Designing a minibinder against a Brucella MazZ domain protein

An isoleucine near the end of a target helix lies where the first and fourth helices of a 94-residue minibinder meet. The target is a Brucella dATP/dGTP diphosphohydrolase MazZ domain-containing protein, possibly just one domain of it. All structures and binding changes here come from computation, with nothing measured in the lab.

Target: MTIPVINAVWLEEFIKWNFATFGPGRRTEGTIDHIRKELIEIETNPTDPKEWADIVLLALNGMARLDLSPEQIIKIIVAKQACNFIRRWPDWRHADPLKAVEHIREADTFNPFGSGPVPIAPREN

Starting binder: EEEIKEDLEIFKEDYDDIKEFLKRKKKKSDDPYIKEALKLIKAGDLKKLKELLEKIIEKSPGNKQFKRLYYIVEGLLISIENEKKHKKKKKKKQ

The two are predicted to dock like this:
Amino acid sequence: MTIPVINAVWLEEFIKWNFATFGPGRRTEGTIDHIRKELIEIETNPTDPKEWADIVLLALNGMARLDLSPEQIIKIIVAKQACNFIRRWPDWRHADPLKAVEHIREADTFNPFGSGPVPIAPREN
Amino acid sequence: EEEIKEDLEIFKEDYDDIKEFLKRKKKKSDDPYIKEALKLIKAGDLKKLKELLEKIIEKSPGNKQFKRLYYIVEGLLISIENEKKHKKKKKKKQ
């Protein structure tokens, strides 16, 4: 028995199904509307992993409709996480847990929302 | 070139991430590859930077940070080409 893999082959099948089922086109406004509705489902049932999976699928749909190949979609996602890895982030222990954490930009070394320098999370080797 | 200058403005945050990383590496090393990489990103020459990173990774295959940089550059190239594609479609509609 093989472990399922979300790879280029899987994405190709997903894209073909999605376009056949929901039609062609960018569909940006409809996809955003669906994402907003799904965020409400997540707030209602935050421990149900299927609600979070719906966000992943909606995002993949949005990328596919930018005329990206399965391989390009994967490369963009990998690139985005690689970017996060090399960025600097504030220490989560000093951040508001109810708000999104933003990375530290060189021009914003001194956080205007705080009373002093932003504590920086330990670096990964 | 005018196209590179426009790309540097549109994708400024992406270019800055690469520059900041390379500047930090340059402070810890006099490696001529790092110096050349910084020169290339400042010039906006992503294709040559990608080629250079391939050489760096071949020499140091266990270095996660340069592999991450390679992925970032590859993704940025895709984003730039896709932006130009959609920009041309907008001009045709106007």

That isoleucine is target I86. Binder helix 4 runs along the target from I86 past K75 to D67, while helix 1 faces target R87 and the loop carrying R105. Every swap is in the binder, and each step starts from the working design, the best so far.

1. Relative to the working design, D17Y with G75A is predicted to make a much poorer binder. The model cannot place this variant reliably. In helix 1, D17 pairs with target R87, which tyrosine cannot do by charge. In helix 4, G75 grazes target I76 and A79, where even a methyl group may crowd. Either swap could be responsible.

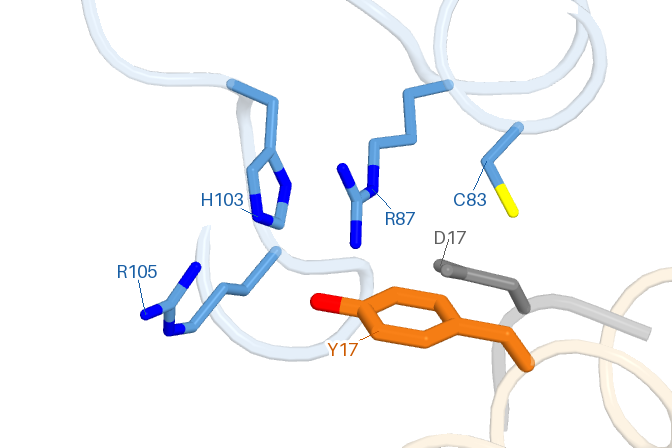
D17Y near target C83, R87, H103 and R105, with the old side chain gray, the new one orange and target residues blue. Each close-up shows one of several predicted models, with close polar atoms joined by dashes; the description keeps to bonds found in a majority of the models.

2. With F21A and R68L, predicted binding is about the same. Alanine gives up most of F21's packing on target I86. L68 loses the salt bridge to target E124 but still lies against A82, F85 and I86, suggesting that nonpolar contact matters more here than charge. Neither swap is kept.

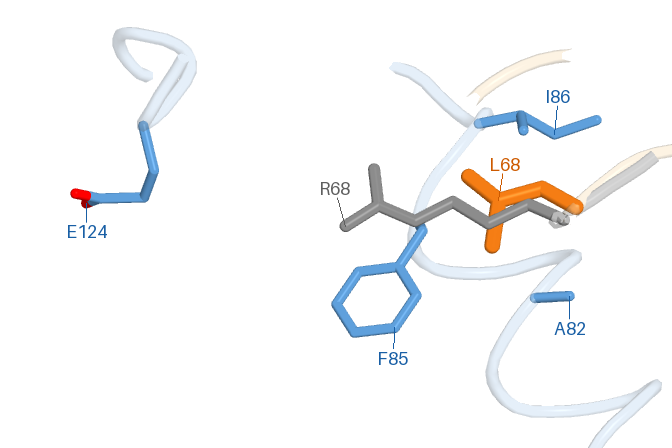
R68L beside target A82, F85, I86 and E124.

3. With E13Q, I72L and S79W, predicted affinity decreases. Neutral Q13 trades salt bridges to target R87 and R105 for a hydrogen bond to R105. L72 keeps target C83 and I86 but loses A82, and binder R68 comes off I86. W79 adds packing on target I76, A79 and K80, evidently without making up the difference.

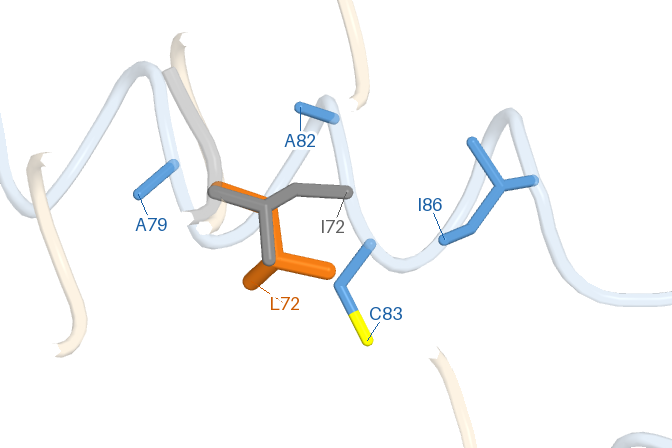
I72L among target A79, A82, C83 and I86.

4. The R24L, K28R and I78L variant is expected to bind more weakly than the working design. L24 cannot make arginine's hydrogen bond to the backbone of target I86, a plausible cost. R28 finds no lasting partner. L78 retains target Q72, K75 and I76, so any penalty from its different branching is not apparent in the contacts.

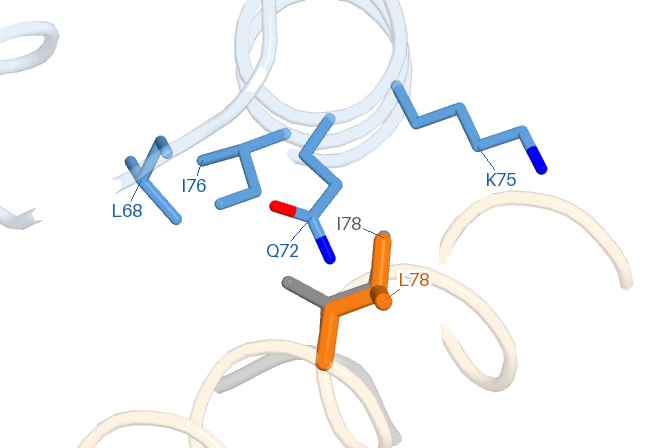
I78L with target L68, Q72, K75 and I76.

5. E20N, E74Y and I78N together make a far poorer binder in the prediction, with no dependable placement. N20 removes a negative charge near target E106, but Y74 removes the charge that pairs with target K75. N78 also puts a polar amide where isoleucine packs, so the helix 4 swaps seem the likelier causes.

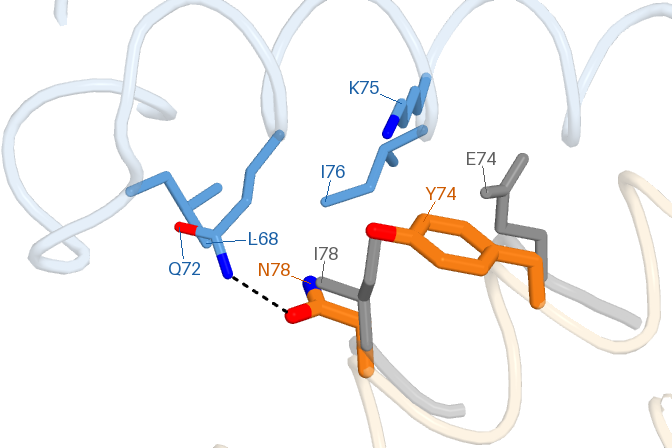
I78N and E74Y near target L68, Q72, K75 and I76.

6. For E20D, E74D and I78K, the forecast is much weaker binding. Again the position of the binder is uncertain. Both aspartates keep their charge but shorten the reach, while K78 brings a positive charge beside target K75. Keeping the acids is not enough in this combination.

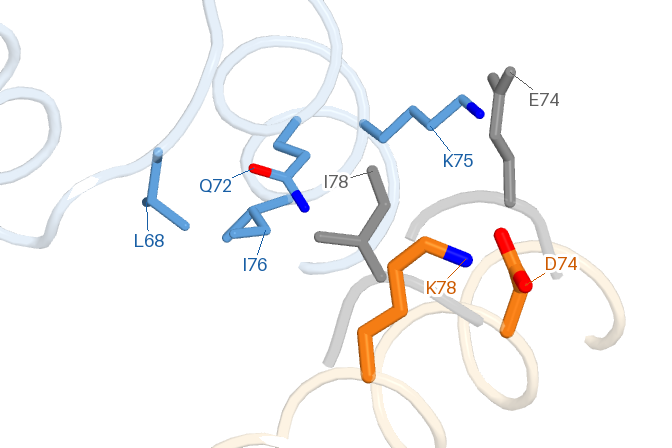
I78K and E74D near target L68, Q72, K75 and I76.

7. With D16L, K47Y and K84R, predicted affinity increases. L16 packs on target R105, where aspartate had no stable contact. Binder D17 and E20 gain salt bridges to R105, and E13 gains a backbone hydrogen bond to it while losing target R87. Leucine may hold the arginine's aliphatic stem so that the acids can meet its tip. Y47 and R84 stay off the target, though indirect effects are possible. All three swaps enter the working design.

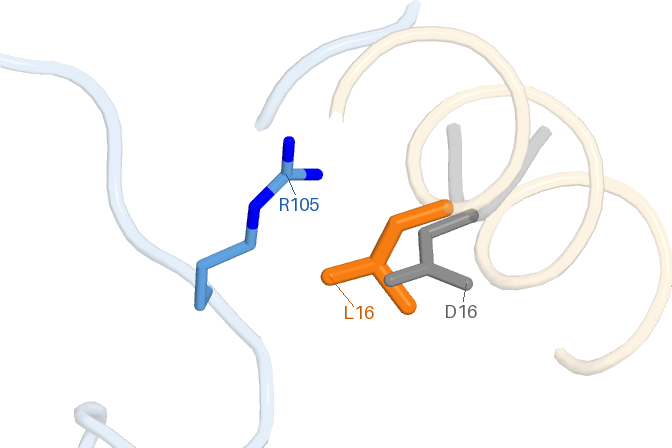
D16L beside target R105.

8. The E20R, K64E and I72L variant is expected to bind more weakly. R20 reaches the backbone of target E106 but forfeits the R105 salt bridge. The binder shifts, gaining contact with target F110 and P112 while its L16 and D17 lose R105. L72 again misses target A82, and position 64 stays out of contact. Disruption around R105 is a likely contributor.

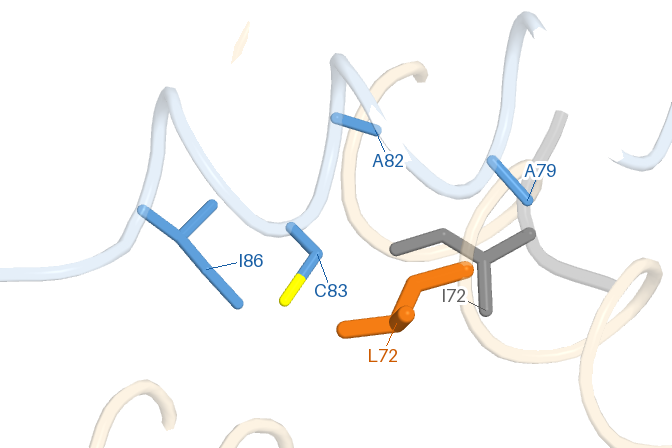
I72L with target A79, A82, C83 and I86.

9. Relative to the working design, K42R with Y71Q gives a better predicted binder. Q71 packs on target V78 as tyrosine did, and position 42, in helix 2, has no lasting target contact before or after. Binder D17 even loses its packing on target C83, so the contacts leave the gain unexplained. Both swaps carry forward.

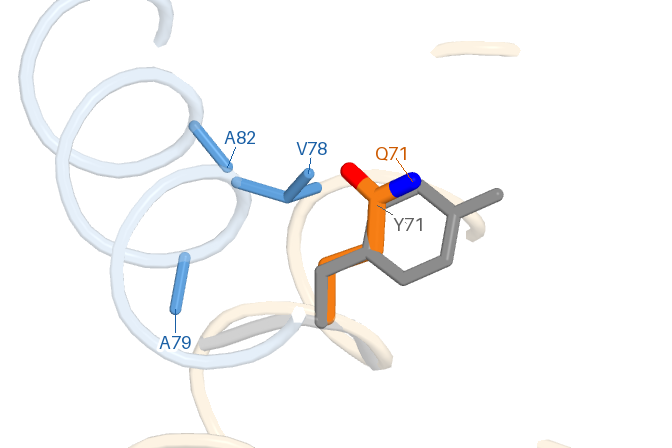
Y71Q near target V78, A79 and A82.

10. E74K, G75Y and I78V give much weaker predicted binding, and the model finds no trustworthy arrangement. K74 would face the like charge of target K75. Y75 puts a ring where glycine lies close to the target helix, and V78 offers less packing surface. Any of these could contribute.

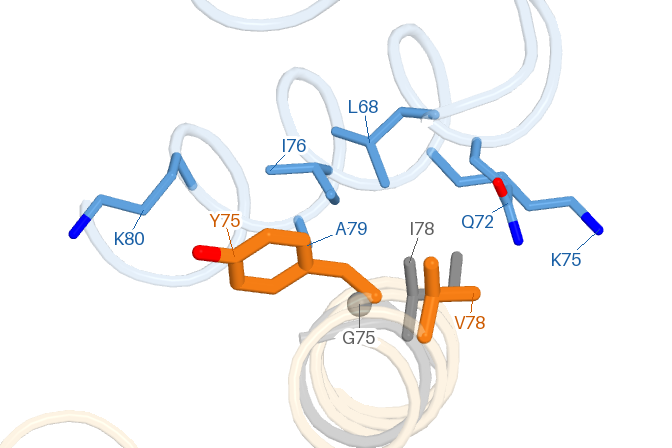
I78V and G75Y laid onto the earlier design's pose, with target L68, Q72, K75, I76, A79 and K80.

11. With R68Y and I72V, predicted affinity is roughly maintained. Y68 covers target A82 and F85, and V72 keeps A82 and C83, but both lose I86. Unlike leucine, valine shares isoleucine's beta branch, which may preserve the fit against A82. The working design is unchanged.

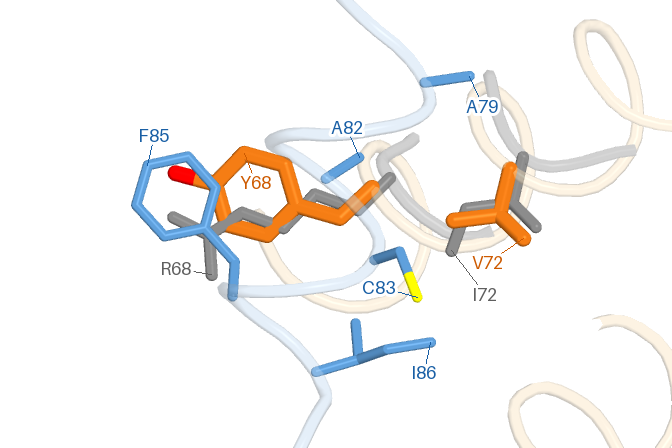
I72V and R68Y with target A79, A82, C83, F85 and I86.

12. The F21Y, E74Y and K85M variant is expected to bind far more weakly. Y21 still packs on target I86, and M85 rests against target D67 without a complementary charge. Y74 keeps packing on target K75 but replaces the salt bridge with a hydrogen bond. That lost charge pair is a leading suspect, though no variant isolates it.

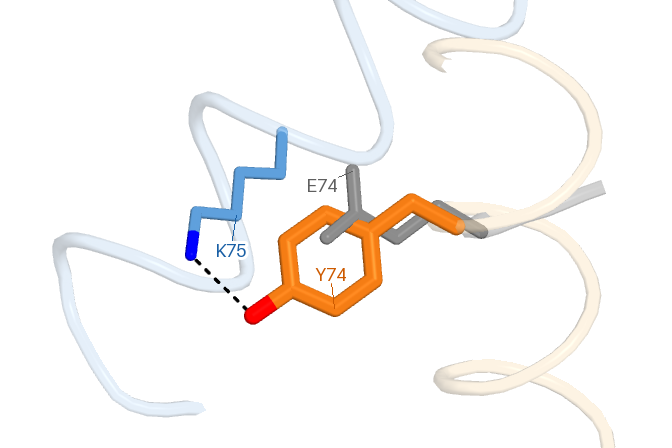
E74Y beside target K75.

13. Q71E, I72L and E74M make a much poorer binder in the model. E71 still lies on target V78, now putting a charge beside a nonpolar group. L72 once more loses target A82, and M74 lets go of K75 altogether. Both losses echo earlier steps.

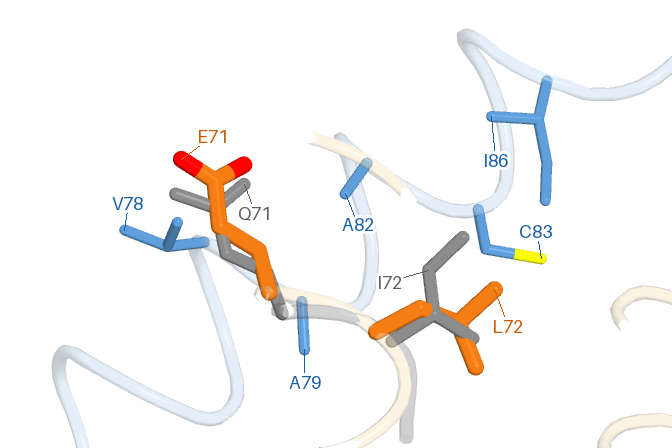
I72L and Q71E with target V78, A79, A82, C83 and I86.

14. For L16F with Q71S, the prediction is much worse binding. F16 leaves target R105 and only brushes E106, while binder D17 and E20 lose their R105 salt bridges. The ring seems unable to fill leucine's role. The short S71 also gives up most of the packing on target V78.

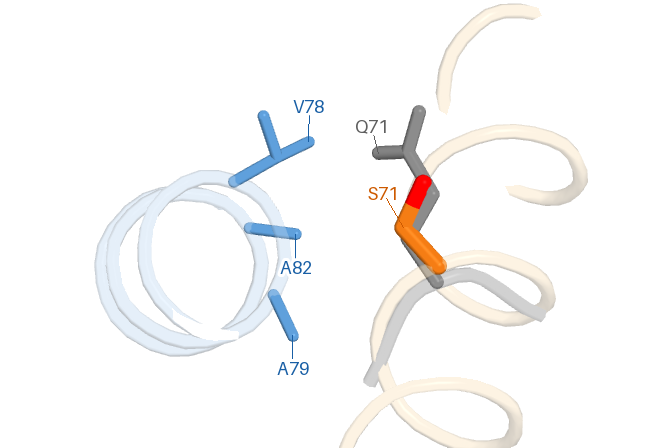
Q71S near target V78, A79 and A82.

15. With L16E, F21A and I72T, predicted affinity falls sharply. Despite its complementary charge, E16 does not engage target R105, and the salt bridges from binder D17 and E20 to that arginine disappear again. A21 still touches target I86. Polar T72 hydrogen-bonds to the backbone of target C83 but loses A82. The result supports a nonpolar role for position 16.

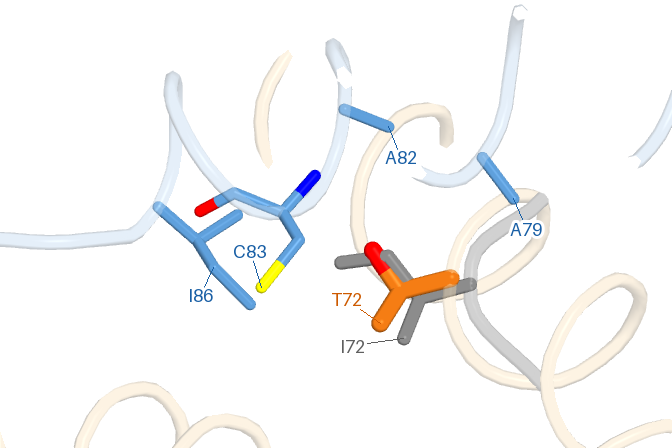
I72T among target A79, A82, C83 and I86.

16. The L8K, K19G and R68Y variant is expected to bind more strongly than the working design. Unlike L8, K8 engages the target, packing on P112 and F113 and hydrogen-bonding to the P112 backbone. G19 just brushes target F110, perhaps leaving room for that loop. Binder E9, L16 and E20 gain target F113, P112 and T109 respectively, though E13 loses its backbone bond to R105. With I72 present, Y68 keeps target A82, F85 and I86. The wider loop contact plausibly explains the gain, and all three swaps are kept.

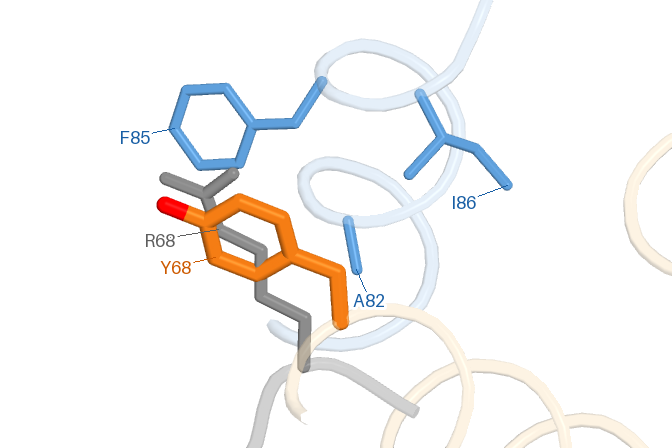
R68Y beside target A82, F85 and I86.

The best design overall combines steps 7, 9 and 16. Its modelled interface is confident, and it is predicted to bind far better than the start.

Final binder: EEEIKEDKEIFKEDYLDIGEFLKRKKKKSDDPYIKEALKLIRAGDLYKLKELLEKIIEKSPGNKQFKYLYQIVEGLLISIENERKHKKKKKKKQ

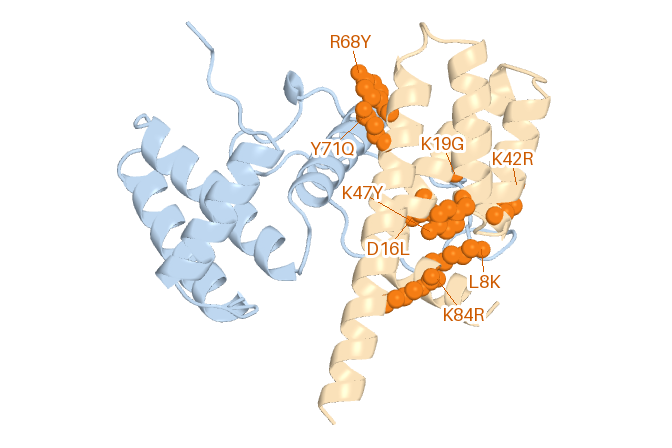
The whole final complex, with the target pale blue, the binder pale orange and side chains that differ from the start as orange spheres.

The predictions favor a binder that holds both the target helix and the R105 loop, although grouped swaps make each preference an inference. Along helix 4, they favor a nonpolar beta-branched residue at 72 against target A82, glutamate at 74 for K75, and isoleucine at 78 against Q72, K75 and I76. Glutamine suits 71, glycine is the safest choice at 75, and 68 accepts several long or bulky side chains over target F85.

On helix 1, they favor leucine at 16, with acids at 13, 17 and 20 around target R105, and arginine at 24 for the I86 backbone. Lysine at 8 extends the interface to target P112 and F113, while binder K23, L38, I41 and R42 meet F110. The changes to avoid are those that accompany predicted losses: replacing E74 or I78, enlarging G75, putting leucine or threonine at 72, or putting phenylalanine or an acid at 16.